# Fitting a nanobody to the helices of a TerB family protein

How can one binder suit a surface that is both oily and charged? On the helices of this target, a tellurite resistance TerB family protein from Hyphomicrobiales, alanines and aromatic rings lie among lysines, arginines and aspartates. Covering the nonpolar parts can be rewarding, but charges cut off from water need new partners.

The target sequence: MSALQDGLIWTMVLASAADRDLSPAEVDTMRDLVEHLPVFRGFKADRLPTVTEACATALVADGGLDKVTAFIRKTVPKRFGETAYALACDLIASEGQVRDTEIGVLDLLAELFDIDSLTCAALETAARARYAKP

The starting nanobody, 120 residues long: EVQLVESGGGLVQPGGSLRLSCAASGFTTGSYFLAWFRQAPGKEREFVAESFVAGYARYGASVVGRFTMSRDDSKNTVYLQMNSLRAEDTAVYYCAAEEFLSSGDVKDYWGQGTLVTVSS

This is the structural model for those sequences.
Amino acid sequence: MSALQDGLIWTMVLASAADRDLSPAEVDTMRDLVEHLPVFRGFKADRLPTVTEACATALVADGGLDKVTAFIRKTVPKRFGETAYALACDLIASEGQVRDTEIGVLDLLAELFDIDSLTCAALETAARARYAKP
Amino acid sequence: EVQLVESGGGLVQPGGSLRLSCAASGFTTGSYFLAWFRQAPGKEREFVAESFVAGYARYGASVVGRFTMSRDDSKNTVYLQMNSLRAEDTAVYYCAAEEFLSSGDVKDYWGQGTLVTVSS
């Protein structure tokens, strides 16, 4: 089932690139997550550039945030909402400090998937811990 | 009034090609998820293809590599190019649109379908 996987990839792209391009580190992090996490089993890695480019293209169009949000809502069931949030946190943490636009995306995801504030804080803290740099 | 009207169906030999069109009226396709589904006699409706933006489409496993979906939002028209057709592609093909409302609700629109028969 690639619909869920595409939606989770769009979630990661939205979280880290809402107003700028993905960095090489973010691309590497996304590739690692897609290659190793159980939710991405069966995803063909050579599709990753096509899926990320489609999200980037949609984001820059008029009404792009609304369109990308609609795609994520359609493709990611509520039971995977915490998974989507955690992945977004991982991408944000991989580049260091959180920007205001990234906080806005996390707030959007929490509302979209009805995730309580304690769970959001836990997922954010866990991502910062995992991606802490020496 | 929202309407989706499919055309281009017909009889084609195995290995052949066919191009379906879907004309939309009563709304602007650029704001909608657009899709093709099909239903063979006695079977459940099967997902064929979906496009959210130009240049992106995803396909059902049974058609990937053989079918190409496109959209021309300036003409409110959706296309399905079907190549390397097989007998199992015989079905009524439906155009669909999905609207995500500000309330969070989803509203679906369906065409009446066009028949594709793959037979020697």
């Amino acid at each position: 089932m690639s619909a869920l996987q595409d939606g989770l990839i769009w979630t990661m792209v939205l979280a880290s690139a809402a107003d700028r391009d993905l960095s090489p580190a973010e691309v590497d992090t996304m590739r690692d997550l897609v290659e190793h996490l159980p939710v991405f089993r069966g995803f063909k890695a050579d599709r990753l550039p096509t899926v990320t480019e489609a999200c980037a293209t949609a984001l820059v169009a008029d009404g792009g945030l609304d369109k990308v949000t609609a795609f994520i809502r359609k493709t990611v069931p509520k039971r995977f909402g915490e998974t989507a949030y955690a992945l977004a946190c991982d991408l944000i943490a991989s580049e260091g400090q959180v920007r205001d636009t990234e906080i806005g995306v996390l707030d959007l995801l929490a509302e979209l998937f009805d995730i309580d504030s304690l769970t959001c804080a836990a997922l954010e803290t866990a991502a910062r811990a995992r991606y802490a740099k020496p | 009034e929202v309407q989706l009207v499919e055309s281009g169906g017909g009889l084609v030999q195995p290995g052949g090609s066919l191009r379906l069109s879907c004309a939309a009226s009563g709304f602007t396709t650029g704001s909608y998820f657009l899709a093709w589904f099909r239903q063979a006699p006695g079977k459940e409706r099967e997902f064929v293809a979906e496009s959210f933006v130009a240049g992106y489409a995803r396909y059902g496993a049974s058609v990937v590599g053989r079918f190409t979906m496109s959209r021309d939002d300036s003409k409110n028209t959706v296309y399905l190019q079907m190549n390397s057709l097989r007998a199992e592609d015989t079905a009524v093909y439906y155009c669909a649109a999905e609207e995500f409302l500000s309330s969070g609700d989803v509203k679906d629109y369906w065409g009446q379908g066009t028949l594709v028969t793959v037979s020697s």

Numbering runs sequentially along each chain, without an antibody scheme. All structures and binding effects here are predicted by computation, not measured in a laboratory. Each variant is made from the reference, the best design so far, and compared with it. Replacements are always in the binder.

## The CDR2 and CDR3 loops

What happens with Arg58Tyr in CDR2 and Phe100Ile in CDR3? The variant ranks better and becomes the reference. Arg58 rests against the target's Ala3, while tyrosine also reaches Phe71, plausibly a better match for a nonpolar patch. Position 100 moves from the target's Ala70 and Lys74 to Lys67, and the binder's Leu101 comes into contact beside it. Either replacement could be responsible.

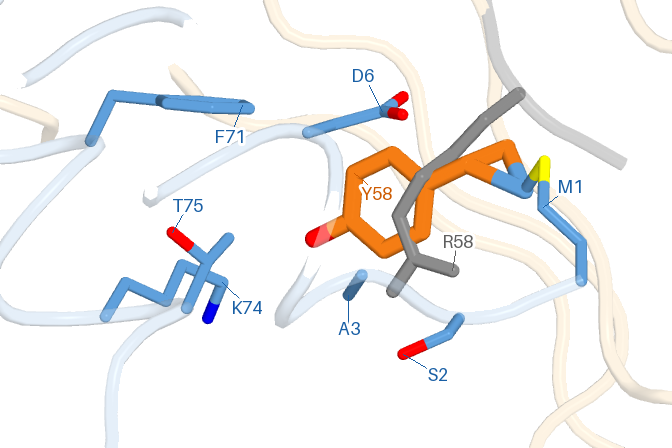
Arg58Tyr near the target's Ala3 and Phe71, with the old side chain gray, the new one orange and target residues blue. Throughout, dashed lines are the polar contacts of just the one model drawn; the text follows the consensus of the predictions, so the two can differ.

How do Tyr56Phe in CDR2 and Glu98Pro in CDR3 fare? The variant ranks far worse, and no reliable binding arrangement emerges. Phenylalanine lacks the hydroxyl that lets Tyr56 hydrogen-bond to the target's Asp6. Proline cannot replace Glu98's salt bridge to the target's Lys74, and may also distort the loop.

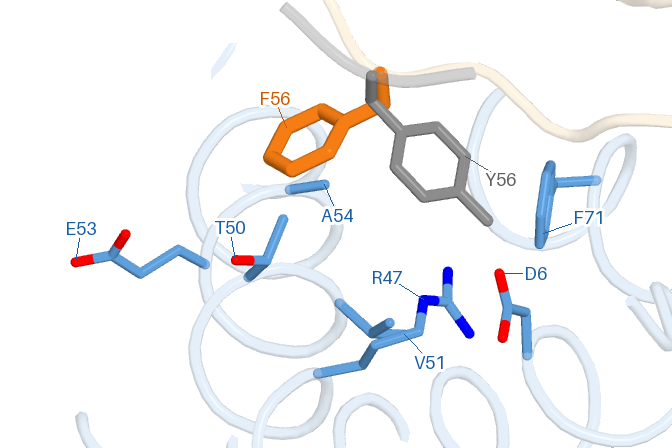
Tyr56Phe laid onto the reference pose, near the target's Asp6, Ala54 and Phe71.

What if Tyr56Phe comes with Ile100Leu instead? Predicted affinity falls. Phe56 lies against the target's Trp10, Val51, Ala54 and Phe71, but the binder shifts and its Tyr58 takes over the bond to Asp6. Leu100 trades the target's Lys67 for Ala70. This milder decline suggests that Pro98 contributes to the previous result.

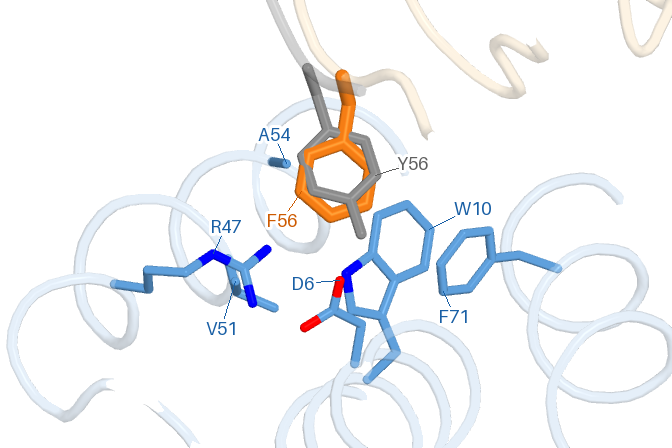
Tyr56Phe among the target's Asp6, Trp10, Val51, Ala54 and Phe71.

And Gly30Ser in CDR1 with Phe52Leu in CDR2? The calculation favors the pair, and both are carried forward. Ser30 just grazes the target's Lys67, where glycine had no lasting contact. Leu52 keeps the target's Lys67 and Phe71 but gives up Trp10 and Ala58. The smaller side chain may let its neighbors settle: the binder's Val53 now meets Ala58, and Ile100 gains Asp66 and a backbone hydrogen bond with Arg73.

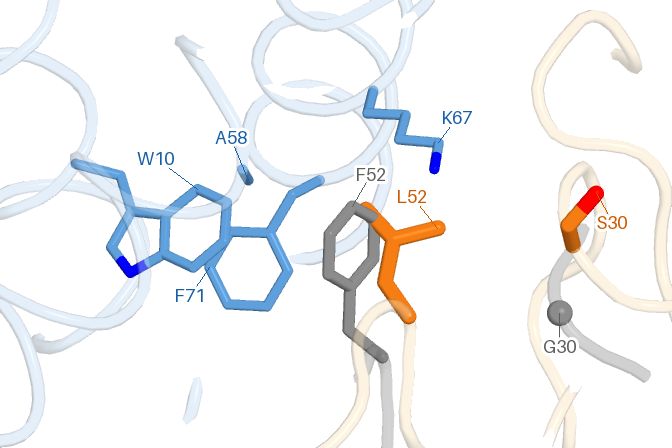
Phe52Leu and Gly30Ser, with the target's Trp10, Ala58, Lys67 and Phe71.

What do Tyr56Asn, Tyr58Leu and Glu98Gln do together? The variant ranks far worse and cannot be placed on the target with confidence. It removes both rings that lie against the target's Phe71, along with the charge paired with Lys74. Their separate costs cannot be told apart.

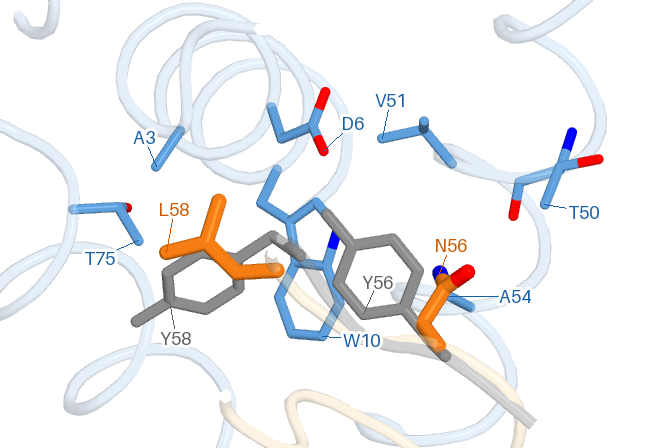
Tyr58Leu and Tyr56Asn laid onto the reference pose, near the target's Ala3, Asp6, Trp10 and Ala54.

## Around the target's Lys74

How does the binder respond to Phe33Ile in CDR1 with Ile100Leu? The predicted effect is negative. Phe33 spans the target's Ala70, Phe71 and Lys74, whereas isoleucine reaches only Lys74, so a broad ring seems the better cover. Leu100 loses the target's Asp66, and the salt bridge from the binder's Glu50 to Lys74 also disappears.

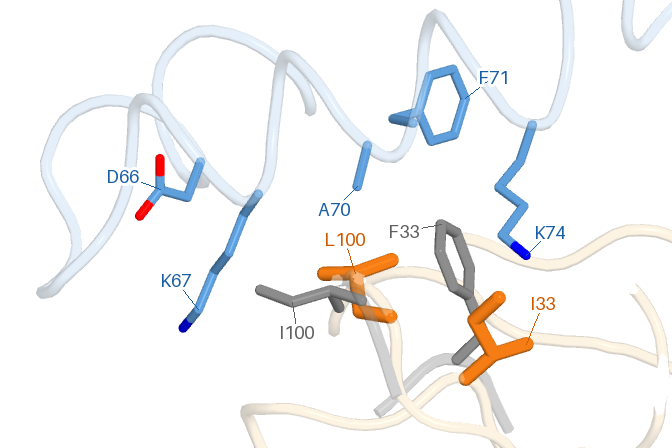
Phe33Ile and Ile100Leu beside the target's Asp66, Lys67, Ala70, Phe71 and Lys74.

What about Glu98Gln, Ile100Tyr and Lys107Trp, all in CDR3? Predicted affinity falls sharply. Gln98 offers the target's Lys74 a neutral hydrogen bond in place of a salt bridge, and Tyr100 loses Asp66 and Arg73. Trp107 removes a positive charge near Lys74 but hardly meets that residue. Any relief from repulsion is apparently outweighed.

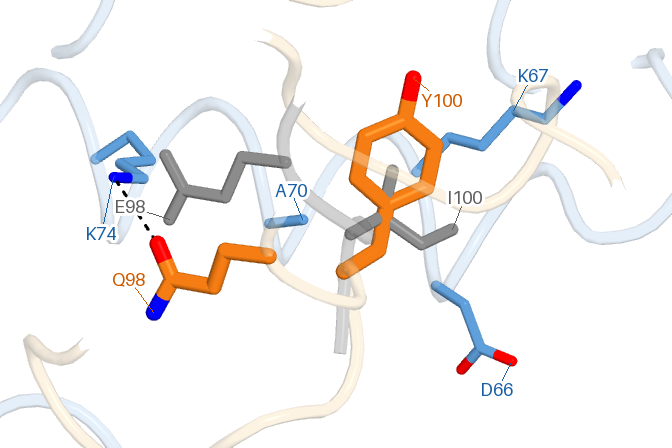
Ile100Tyr and Glu98Gln with the target's Asp66, Lys67, Ala70 and Lys74.

What does Lys107Tyr do alone? It is predicted to be advantageous and joins the reference. A lysine that sits close to the like charge of the target's Lys74 gives way to a tyrosine that hydrogen-bonds to it. The gain belongs to this replacement, probably because attraction replaces repulsion, and it comes despite Ile100 losing its backbone bond with the target's Arg73.

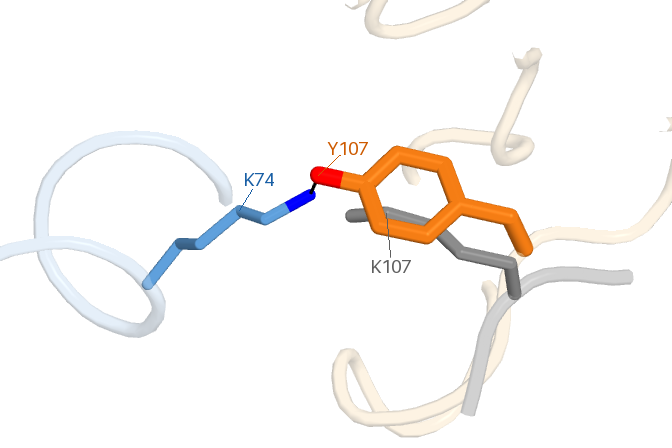
Lys107Tyr beside the target's Lys74.

## The loop edges and binder position 52

Do Thr29Ile in CDR1 and Ser103Ile in CDR3 matter? The calculation strongly disfavors them. Neither position holds a stable contact with the target before or after, so direct contacts do not explain the result. Elsewhere, the binder's Phe33 loses the target's Phe71, and Ser30 loses the backbone hydrogen bond it makes with Lys67 in the reference.

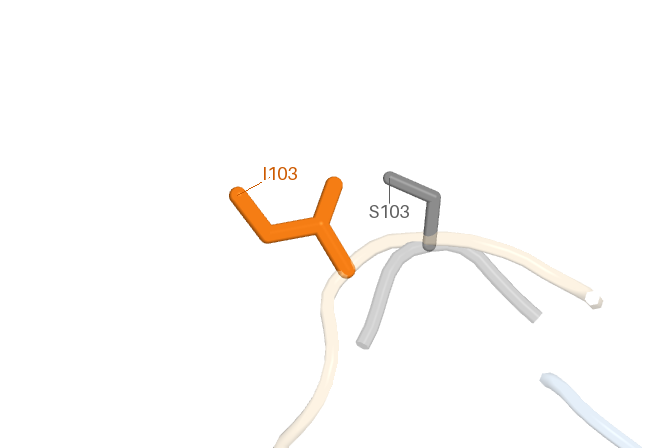
Ser103Ile, with the old binder laid onto the new pose and no target residue near enough to draw.

What follows from Leu52Tyr with Tyr107Lys? The variant ranks far worse. Tyr52 adds the target's Trp10 and Ala58 to its contacts, but the binder's Val53 loses Ala58 and Ser30 loses its bond to Lys67. Lys107 puts a positive charge back beside the target's Lys74. That reversal probably hurts, so the ring's own effect is uncertain.

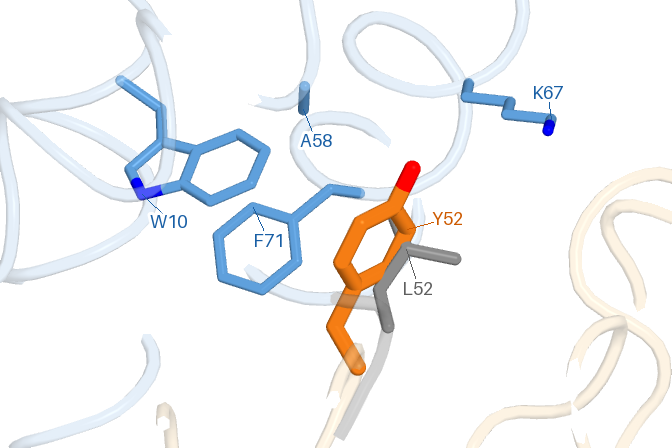
Leu52Tyr among the target's Trp10, Ala58, Lys67 and Phe71.

And Leu52Phe with Ile100Leu, leaving Tyr107 in place? The predicted effect is strongly negative. Phe52 adds the target's Trp10, Leu100 keeps Lys67 but leaves Asp66 and Ala70, and the binder's Ser30 again loses its backbone bond. Leucine and isoleucine differ only in branching, yet every variant with Leu100 ranks worse, though always alongside another replacement.

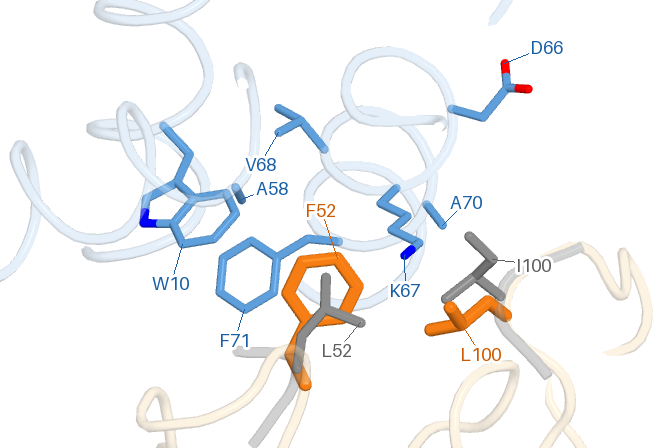
Leu52Phe and Ile100Leu with the target's Trp10, Asp66, Lys67, Ala70 and Phe71.

What comes of Ala54Pro in CDR2 with Ser102Asn and Ser103Ile in CDR3? Predicted affinity rises, and all three enter the reference. Positions 54 and 102 stay clear of the target, but Ile103 now nestles against its Ala70 and Arg73, and the binder's framework Val64 reaches Met1. Ile103 makes no such contact when paired with Ile29, so its value seems to depend on context, perhaps on loop shapes set by Pro54 or Asn102.

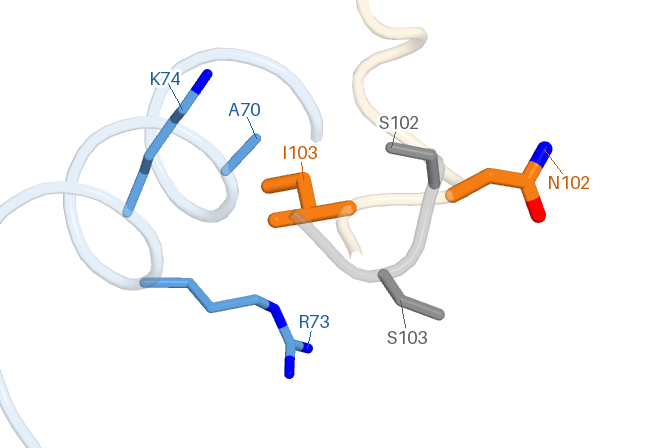
Ser103Ile and Ser102Asn near the target's Ala70, Arg73 and Lys74.

## The face around the target's Phe71

How do Leu52Pro and Tyr56Asn fare? They are predicted to be severely damaging, leaving no dependable pose. Asparagine can form hydrogen bonds, but is probably too short to both reach the target's Asp6 and cover Trp10, Ala54 and Phe71 as tyrosine does. Proline removes the leucine lying against Lys67 and Phe71, and may reshape CDR2.

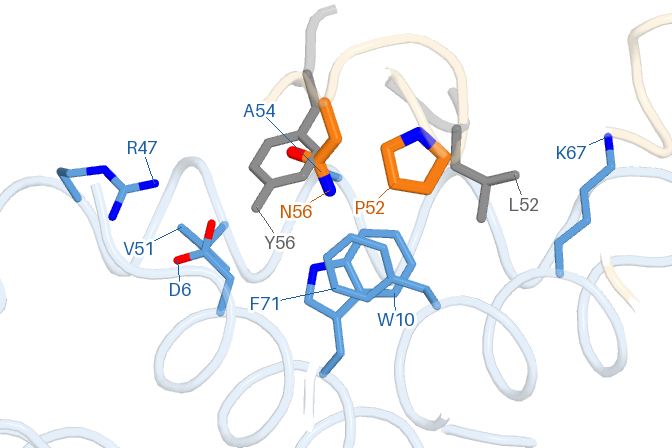
Tyr56Asn and Leu52Pro with the target's Asp6, Trp10, Ala54, Lys67 and Phe71.

What does Tyr58Glu do by itself? It ranks far worse, with no trustworthy model of the complex. In the reference, Tyr58 covers the target's Ala3, Phe71 and Thr75. Glutamate gives up that broad surface and would bring negative charge to a largely nonpolar patch near the target's Asp6, a likely explanation for the loss.

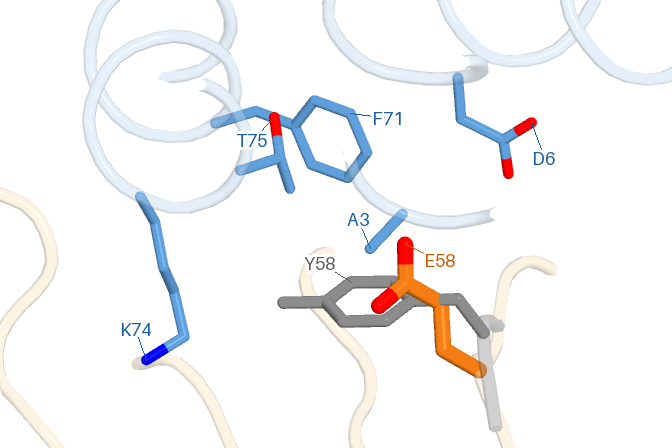
Tyr58Glu near the target's Ala3, Asp6, Phe71 and Thr75.

What about Phe33Tyr with Ile103Glu? The calculation heavily disfavors this pair. Tyr33 hydrogen-bonds to the backbone of the target's Phe71 but loses Ala70. Glu103 also leaves Ala70 and only brushes Arg73, forming no salt bridge despite the opposite charges. The new polar groups apparently fail to repay the lost packing.

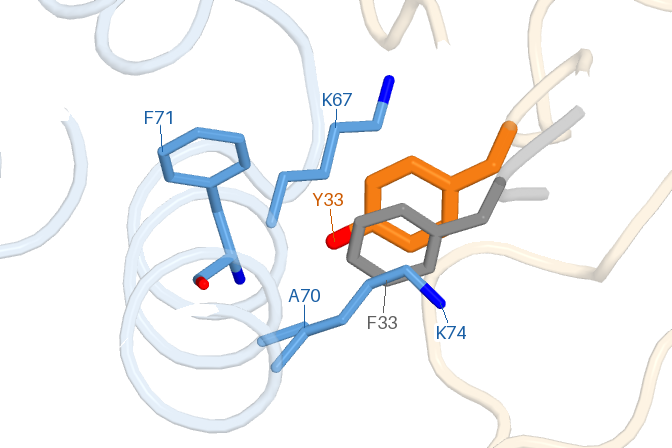
Phe33Tyr beside the target's Lys67, Ala70, Phe71 and Lys74.

Do Leu34Met in CDR1 and Val53Ile in CDR2 make a difference? They are predicted to be tolerated, ranking about level, and the reference stays as it is. Position 34 remains out of contact. Ile53 extends from the target's Ala58 to Ala54 and Thr57, but the binder's Tyr56 packs less against Asp6 and Val64 leaves Met1, so gains and losses may cancel.

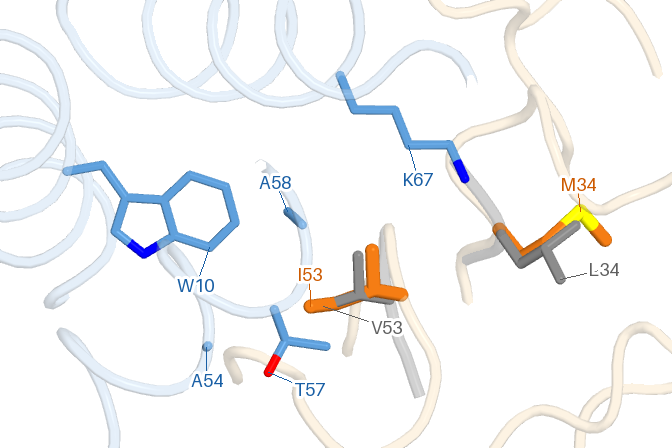
Val53Ile and Leu34Met, with the target's Trp10, Ala54, Thr57 and Ala58.

## What this target wants from a binder

The best design carries Gly30Ser, Phe52Leu, Ala54Pro, Arg58Tyr, Phe100Ile, Ser102Asn, Ser103Ile and Lys107Tyr. It ranks far better than the start, and its interface is predicted with confidence.

Its sequence: EVQLVESGGGLVQPGGSLRLSCAASGFTTSSYFLAWFRQAPGKEREFVAESLVPGYAYYGASVVGRFTMSRDDSKNTVYLQMNSLRAEDTAVYYCAAEEILNIGDVYDYWGQGTLVTVSS

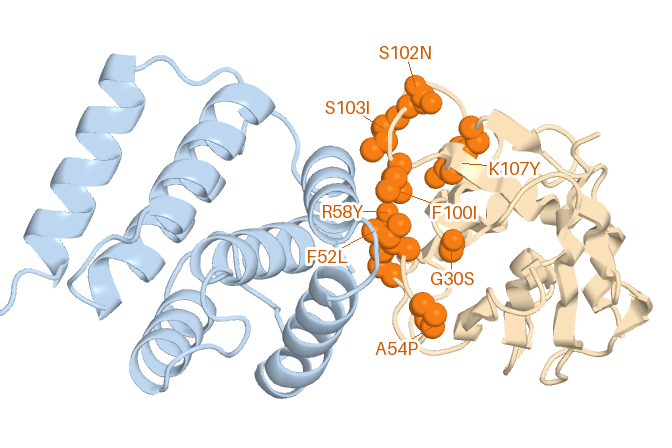
The final complex, with the target pale blue, the binder pale orange and side chains that differ from the start as orange spheres.

The predictions favor surrounding the target's Phe71 with the binder's Phe33, Leu52, Tyr56 and Tyr58: rings at 33, 56 and 58, a smaller aliphatic side chain at 52, and a hydroxyl at 56 for the target's Asp6. The target's Lys74 is best met by the acidic Glu50 and Glu98 and a neutral hydrogen-bonding partner, Tyr107. Isoleucines at binder positions 100 and 103 cover the helix from Asp66 to Arg73, while Ser30's backbone holds Lys67. Valine or isoleucine suits binder position 53.

The clearest things to avoid are an acid at binder position 58 and a positive charge at 107, each tested alone. Evidence from combined replacements also argues against losing Tyr56 or the charge at 98, against leucine at 100, and against a ring or proline at 52. Across this site, the predictions favor side chains that add a contact while leaving their neighbors' contacts largely intact.